# Reading an antibody interface, swap by swap

The target, a GST N-terminal domain-containing protein from an unclassified Candidatus Omnitrophota bacterium: MLELFHFEDCPYCQKVRRKLEALDVSYLSHPSPGGSIKREFLNRFMPDLQFPLLVDVEKNIFMFESDDICNYLEKTYAKSK

The starting antibody Fv: VH: QVQLVQSGGGVVQPGRSLKLSCLASGYTSDLTSANWVKQRPGRGLEWIGRISNFNDETHYNQDFKDRFTISRDKSKNTLYLQMNSLRPEDTAVYYCARPPSDHRQDWGQGTLVTVSS VL: DIQMTQSPSTLSASVGDRVTITCKASENIEGLISWYQQKPGKAPKLLIYGASSLQTGVPSRFSGSGSGTDFTLTISSLQPDDFATYYCGQTYNPERTFGQGTKVEVK

Co-folded model of the target and the binder:
Amino acid sequence: MLELFHFEDCPYCQKVRRKLEALDVSYLSHPSPGGSIKREFLNRFMPDLQFPLLVDVEKNIFMFESDDICNYLEKTYAKSK
Amino acid sequence: QVQLVQSGGGVVQPGRSLKLSCLASGYTSDLTSANWVKQRPGRGLEWIGRISNFNDETHYNQDFKDRFTISRDKSKNTLYLQMNSLRPEDTAVYYCARPPSDHRQDWGQGTLVTVSS
Amino acid sequence: DIQMTQSPSTLSASVGDRVTITCKASENIEGLISWYQQKPGKAPKLLIYGASSLQTGVPSRFSGSGSGTDFTLTISSLQPDDFATYYCGQTYNPERTFGQGTKVEVK
Repeated sequence: MLELFHFEDCPYCQKVRRKLEALDVSYLSHPSPGGSIKREFLNRFMPDLQFPLLVDVEKNIFMFESDDICNYLEKTYAKSK
Repeated sequence: QVQLVQSGGGVVQPGRSLKLSCLASGYTSDLTSANWVKQRPGRGLEWIGRISNFNDETHYNQDFKDRFTISRDKSKNTLYLQMNSLRPEDTAVYYCARPPSDHRQDWGQGTLVTVSS
Repeated sequence: DIQMTQSPSTLSASVGDRVTITCKASENIEGLISWYQQKPGKAPKLLIYGASSLQTGVPSRFSGSGSGTDFTLTISSLQPDDFATYYCGQTYNPERTFGQGTKVEVK
């Protein structure tokens, strides 16, 4: 299960959302705008928190950085066969 | 807190090599993307290249591609810039920087490299 | 590579002036542009990300606008702390590029 922590007005989040759409990949959306409970909670445990944040539970991975996330998604979930 | 701490600069002769270090302190992820940026005295910012936090894939400015190599040592949480065949025009301050994001971008303090005969 | 053309190269202004700096991308970068402030001897400081989003701790007199290829950084009322060099940079693709810089100096 892919999970994405993001917010609507985040242009870097939009880059990732567009990649997921292009790859036809479903994900659990976690809206996390400034002041949200989710953002406040994550900030307690992640001093380097950035958005978007991708969590790939099945691969035990969490990632920041929209370009790196897009690269990961392409290499991991692109339908090459 | 999170910070990028740079080291490895100095004065070198033309044609020699130098390896710059960038320690990523306080990061939750053991993988962080980084850019290397050059700034000659009195000049603007020039992007050298970047390394991906996922698979260590690199991208370079064509002007540096043949002489500069970006790498990382995950066990030391450190990013490197290997500079070969140094020229006088490589005299500059070199920064490592995390890509910009929705609420922060971390820059290292800069490392001065002087290439002179 | 995406070229970023910044103007003007130098700008003379007085405290209280409205300052406008422009940056033009050679292709559509979908608003993935950042603005930086740099003072001598210091690392650049992020002011604006995503064309118009203000970085935490940056005074509200700074604003960014634009889309597609044409972008603007505005300082609504210049303060003494704002005399510095400003850069735009695109983060649309992995091959990052910067504008050449705009020095804002005392008139």

The site spanned a helical patch of the target (P11, Y12, K15, R18), an acidic stretch (E65, D67, D68), a hydrophobic patch (I61 to F64, with Y72) and the loop around D48. VL faced mainly the first region and VH the others.

Every structure and outcome here came from computation, not from an assay. Residues are numbered sequentially along each chain, and antibody residues are marked VH or VL. Each trial was built on and compared with the baseline, the best design up to that point.

## 1. VL G31->R

The swap VL G31->R was expected to make no real difference. The CDR-L1 glycine had no stable contact, and arginine only grazed target D9 and P11. VL L32 gained packing on target K15, but the starting design remained the baseline.

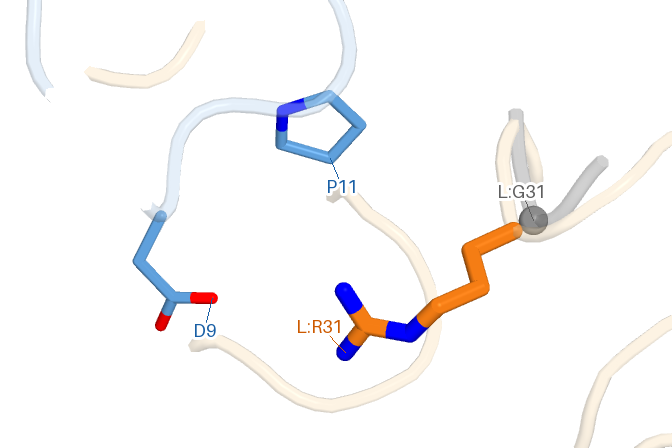
VL G31->R beside target D9 and P11, with the old side chain gray, the new one orange and target residues blue. Here and below, any dashes link polar atoms that lie close in one sampled model; some don't hold up in repeat predictions, and the text doesn't count them.

## 2. VH R98->K and VL G50->I

With VH R98->K and VL G50->I, predicted binding stayed about level. In CDR-H3, lysine lost the arginine's hydrogen bonds and packing at target D48 and Q50. In CDR-L2, isoleucine packed against target P11 and Y12, which glycine had only brushed. Gains and losses may have cancelled, and neither swap was kept.

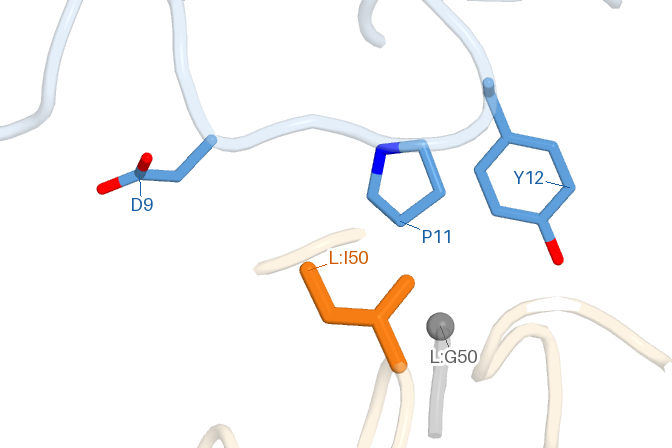
VL G50->I with target D9, P11 and Y12.

## 3. VH S29->F and VL E30->L

Together, VH S29->F and VL E30->L were expected to help. The CDR-H1 phenylalanine made no lasting contact, and the serine's backbone hydrogen bond to target D48 disappeared. The CDR-L1 leucine traded a salt bridge with target R18 for packing against it, as arginine's long hydrocarbon stem allows.

Elsewhere, VH L31 settled onto target F62 and F64, while VH S33 moved its hydrogen bonding from target D68 to E65. The benefit may have been partly indirect, and it could not be assigned to either swap. This design became the baseline.

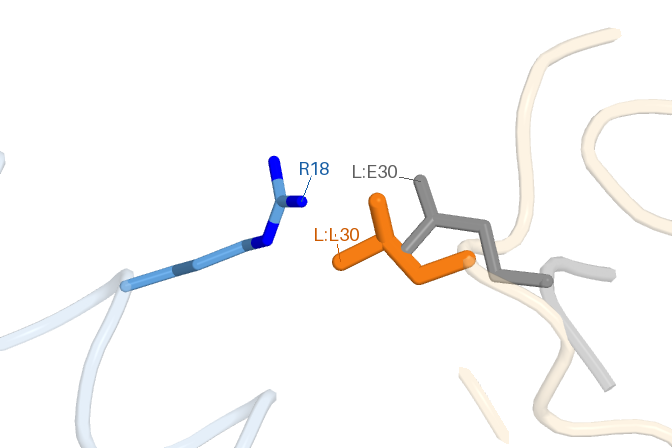
VL E30->L next to target R18.

## 4. VH S33->H and VH S101->H

The design carrying VH S33->H and VH S101->H was expected to be a much weaker binder. VH S33, in CDR-H1, had hydrogen-bonded to target E65 through side chain and backbone, whereas VH S101, in CDR-H3, had only skimmed target Q50. The variant had no reliable bound structure, so crowding by a histidine ring remained a guess. Both swaps were dropped.

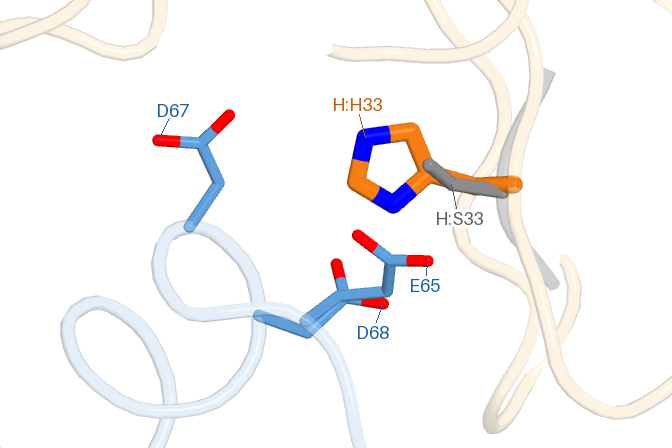
VH S33->H near target E65, D67 and D68.

## 5. VH T32->D and VL L32->N

VH T32->D with VL L32->N was expected to hurt badly. The CDR-H1 threonine had lain at the edge of target Q50 and E65, and the CDR-L1 leucine had packed on target P11, Y12 and K15. The new complex could not be placed with confidence. Aspartate may have repelled E65, or polar asparagine may have fitted the leucine's site poorly. The baseline stood.

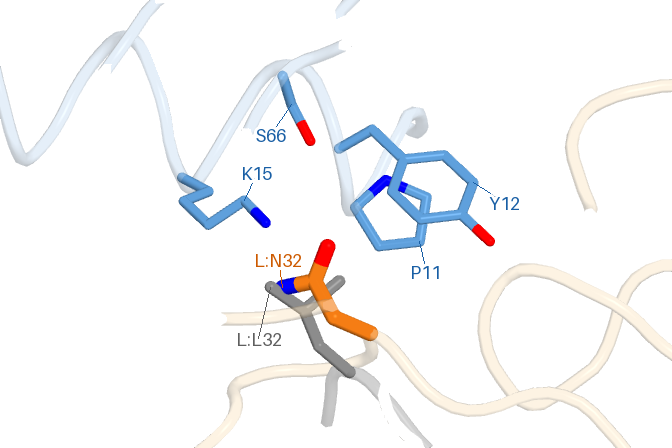
VL L32->N among target P11, Y12, K15 and S66.

## 6. VH L31->P and VH R50->K

A weaker binder was expected from VH L31->P and VH R50->K. Proline gave up the leucine's packing on target F62 and F64. In CDR-H2, lysine kept the salt bridge to target D68 but paired with D67 in place of E65. VH N53 also lost hydrogen bonds to target F64 and D68. Keeping the positive charge did not preserve the surrounding network in this pair, which was discarded.

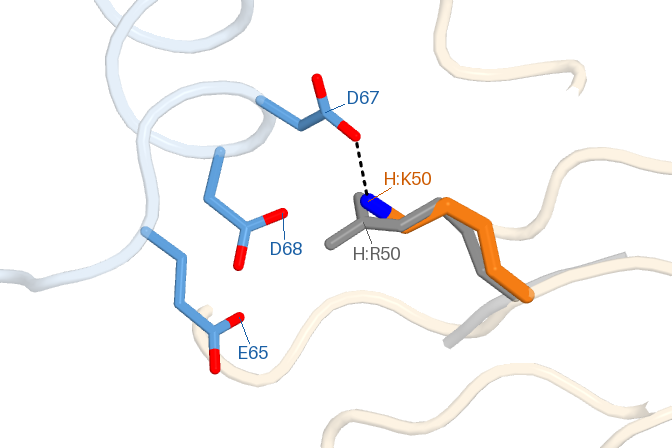
VH R50->K facing target E65, D67 and D68.

## 7. VH S33->Y and VH D102->L

Combining VH S33->Y and VH D102->L was expected to weaken binding sharply. The serine had bonded to target E65, while the CDR-H3 aspartate had only brushed target F51 in this baseline. No dependable complex emerged, and neither swap was retained. A second ring at VH 33 had fared poorly, hinting at limited room, though the leucine could also have been responsible.

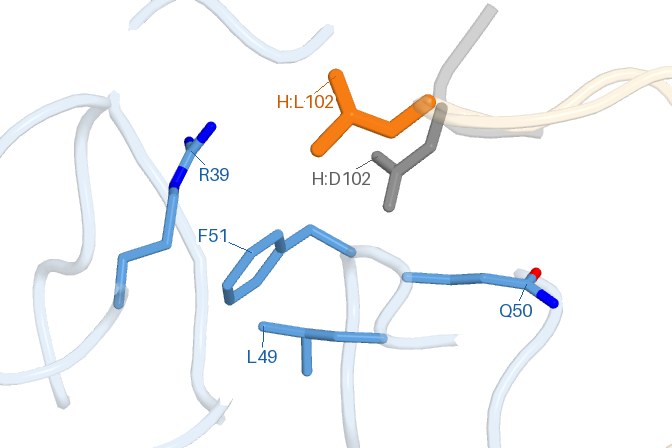
VH D102->L with target R39, L49, Q50 and F51.

## 8. VH Y27->F and VH S33->I

The swaps VH Y27->F and VH S33->I were expected to hurt. Either ring at VH 27 made only marginal contact with target D48. Isoleucine packed on target E65 and D68, but it had no hydroxyl to offer these carboxylates, and the hydrogen bonds to E65 vanished. VH T28 also lost its bonds to target D48, and VH R50 its bridge to E65. Packing seemed a poor substitute for polar contacts here, and the baseline was unchanged.

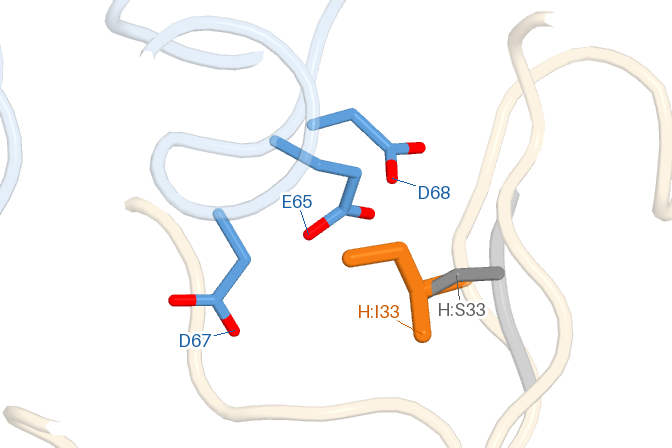
VH S33->I against target E65, D67 and D68.

## 9. VH R50->N and VH S52->H

VH R50->N plus VH S52->H, both in CDR-H2, gave what was expected to be a weaker binder. Histidine kept the serine's hydrogen bond to target D68 and added packing on D67 and N71. The short, neutral asparagine replaced neither of the arginine's bridges, to target E65 and D68, and VH L31 slipped off target F62 and F64. Lost charge pairing was a plausible cause. The pair was set aside.

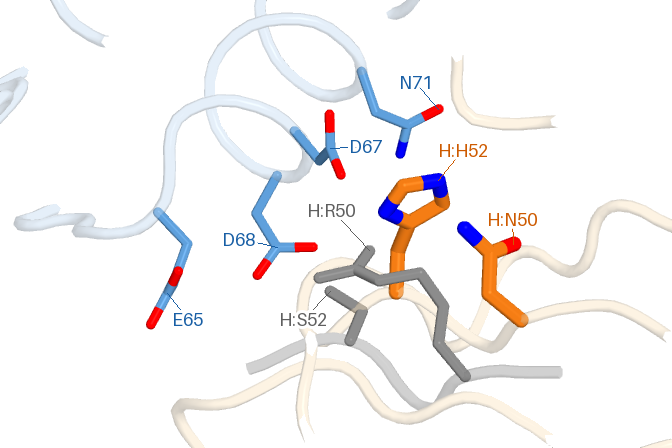
VH S52->H and VH R50->N with target E65, D67, D68 and N71.

## 10. VH S52->T and VL T91->G

Little change was expected from VH S52->T and VL T91->G. The new threonine packed on target D68 instead of hydrogen-bonding to it. In CDR-L3, glycine lost the hydrogen bond and packing at target Y12 but kept the backbone bond to K15, which needs no side chain. The backbone of VL G50 picked up a bond to Y12, perhaps compensating. The baseline stayed.

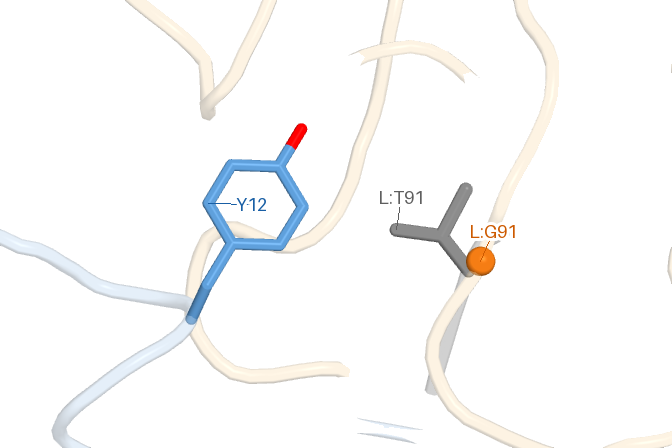
VL T91->G beside target Y12.

## 11. VH S33->R and VL L30->P

The pair VH S33->R and VL L30->P was expected to do serious harm. It replaced the serine bonded to target E65 and the leucine resting on target R18, and it yielded no trustworthy bound structure. Arginine matched the acidic stretch in charge but may have been too large, while proline may have distorted CDR-L1. Neither was carried forward.

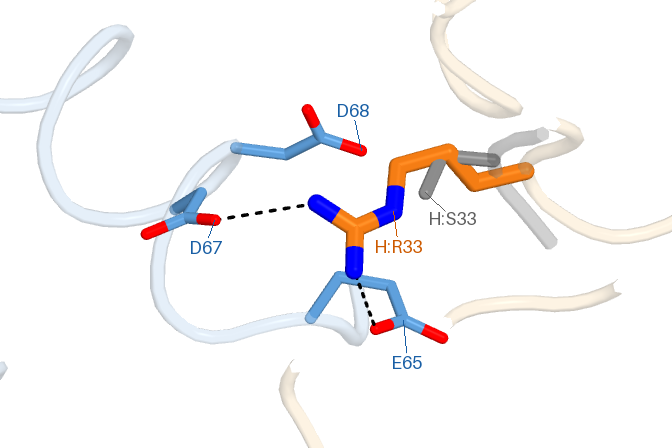
VH S33->R near target E65, D67 and D68.

## 12. VH Y27->V and VL L32->F

After VH Y27->V and VL L32->F, a far weaker binder was expected. The tyrosine had hardly reached target D48, whereas the leucine had nestled against target P11, Y12 and K15. The binding arrangement became uncertain, so no new contacts could be read. Phenylalanine preserved hydrophobicity, but its rigid ring may not have fitted. The design was dropped.

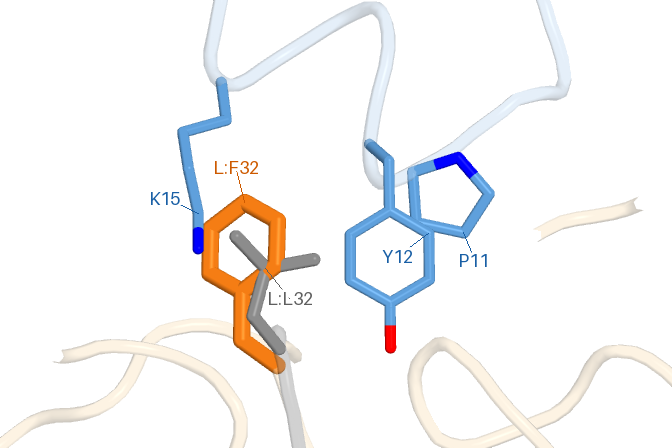
VL L32->F with target P11, Y12 and K15.

## 13. VL L32->F and VL P94->H

VL L32->F, now paired with VL P94->H, was expected to hurt severely. The CDR-L3 proline had sat just within reach of target D67, and again the complex was not reliably placed. Every replacement of VL L32, polar or aromatic, had come with a large predicted loss. That suggested a need for leucine's shape, although no trial changed it alone. The baseline held.

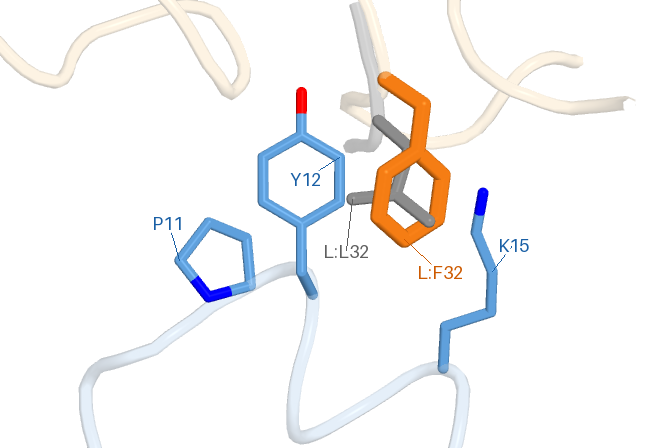
VL L32->F amid target P11, Y12 and K15.

## 14. VL S34->I and VL P94->K

With VL S34->I and VL P94->K, the antibody was expected to bind much more weakly. Isoleucine, like serine, only grazed target Y12. Lysine brushed target N71 rather than pairing with D67, and VL T91 lost its packing on Y12. These small shifts did not explain so large a loss. Proline may have been holding CDR-L3 in shape, which would also fit trial 13. Both swaps were rejected.

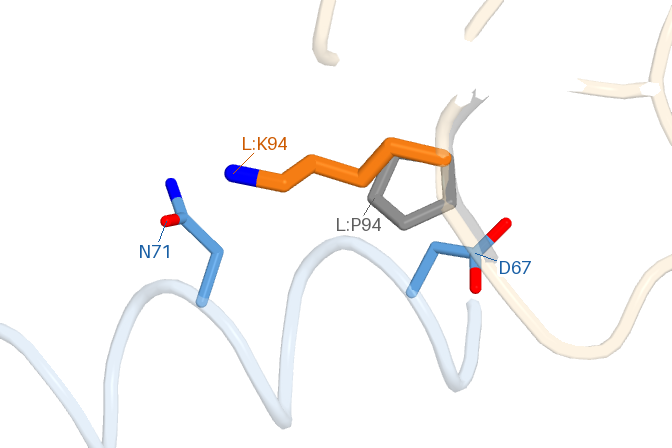
VL P94->K near target D67 and N71.

## 15. VH N53->K and VL R96->Y

A large loss of binding was expected for VH N53->K with VL R96->Y. The CDR-H2 asparagine had hydrogen-bonded to target D68 and the backbone of F64, using an amide that can both donate and accept. The CDR-L3 arginine had bridged to target D67, despite lying near the like-charged K15. No credible complex remained to show which replacement mattered more, and neither was kept.

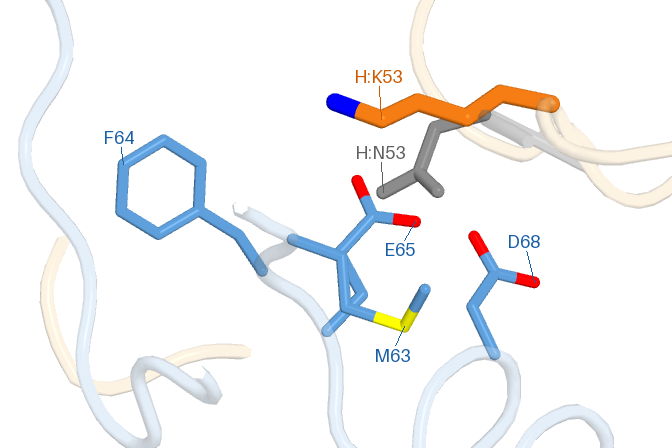
VH N53->K with target M63, F64, E65 and D68.

## 16. VH F54->Y and VH S101->Y

VH F54->Y and VH S101->Y were expected to leave binding roughly unchanged. The CDR-H2 tyrosine kept the phenylalanine's packing on target I61, M63 and Y72. The CDR-H3 tyrosine reached further than serine, packing on target Y12, Q50 and E65 and hydrogen-bonding to Q50. Bulk was evidently tolerated at VH 101, pointing suspicion in trial 4 toward VH 33. The added contacts brought no clear benefit, so the baseline stayed.

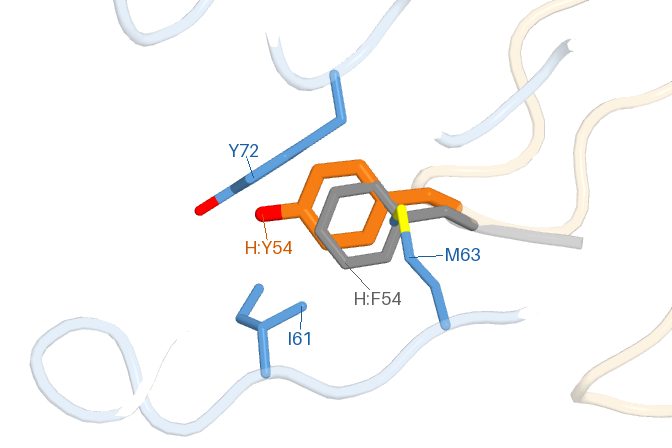
VH F54->Y against target I61, M63 and Y72.

## 17. VL G31->R and VL Y92->D

The combination of VL G31->R and VL Y92->D was expected to be a stronger binder. This time the arginine formed a salt bridge with target D9 and packed on P11. The CDR-L3 aspartate gave up the tyrosine's packing on target K15, kept the backbone bond to it and bridged to R18. VL L30 gained packing on target Q14, although VH L31 left target F62 and F64.

Matching charges probably contributed. The arginine alone had made little difference in trial 1, but on another baseline, so the aspartate could not take sole credit. Both swaps entered the baseline.

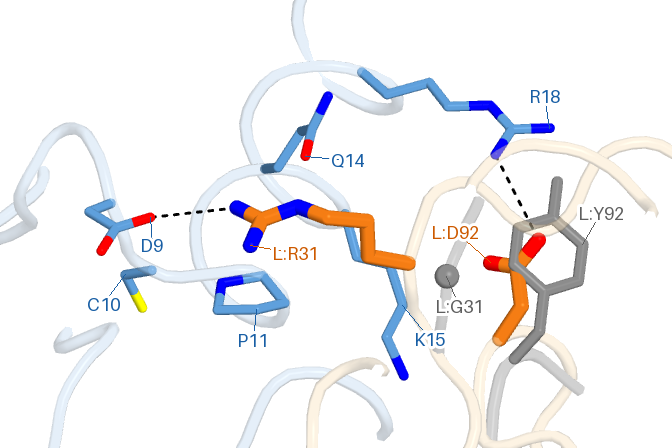
VL Y92->D and VL G31->R with target D9, C10, P11, Q14, K15 and R18.

## 18. VL T91->D

On its own, VL T91->D was expected to help. Its direct contact, the backbone hydrogen bond to target K15, was unchanged. Across the interface, VH L31 regained target F62 and F64, and VH N53 recovered its bond to the F64 backbone. Negative charge near K15 may have favored this seating, but no new salt bridge appeared, and the local contacts did not explain the gain. The swap was kept.

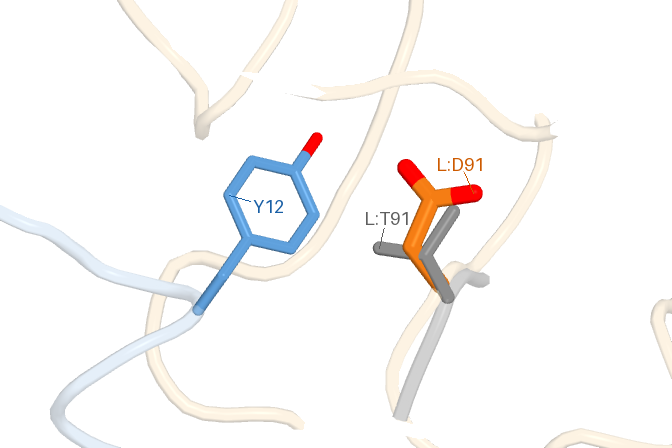
VL T91->D beside target Y12.

## What this target wants

The best design came from trial 18: VH: QVQLVQSGGGVVQPGRSLKLSCLASGYTFDLTSANWVKQRPGRGLEWIGRISNFNDETHYNQDFKDRFTISRDKSKNTLYLQMNSLRPEDTAVYYCARPPSDHRQDWGQGTLVTVSS VL: DIQMTQSPSTLSASVGDRVTITCKASENILRLISWYQQKPGKAPKLLIYGASSLQTGVPSRFSGSGSGTDFTLTISSLQPDDFATYYCGQDDNPERTFGQGTKVEVK

It carried VH S29->F, VL E30->L, VL G31->R, VL T91->D and VL Y92->D. It was expected to be a much stronger binder than the start, with moderate confidence in the modelled interface.

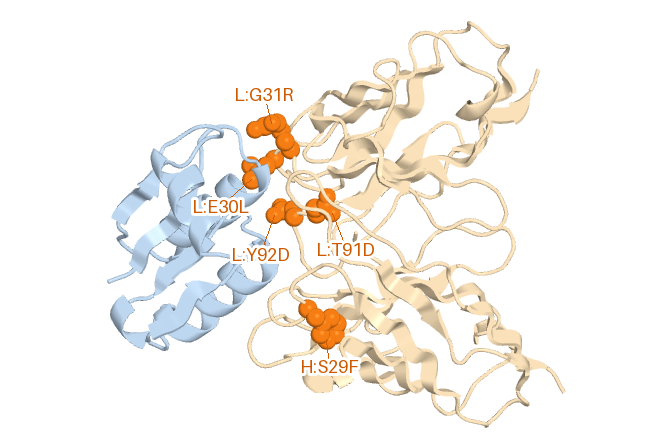
The whole final complex, with the target pale blue, the binder pale orange and side chains that differ from the start as orange spheres.

At the helical patch, the predictions favored leucines at VL 30 and VL 32 for packing, arginine at VL 31 opposite target D9, and aspartates at VL 91 and VL 92 near target K15 and R18. Along the acidic stretch, they favored keeping VH R50 and VL R96 for salt bridges and the compact, polar VH S33 and VH N53 for hydrogen bonds. The hydrophobic patch suited leucine at VH 31 and an aromatic ring at VH 54. At the edges, VH T28 bonded to target D48, and VH E57 to target N71 and K75.

The predictions disfavored larger side chains at VH 33, replacement of VH R50, VL L32 or VL P94, and proline at VH 31 or VL 30. These cautions all came from paired swaps, so they describe likely sensitivities rather than isolated effects.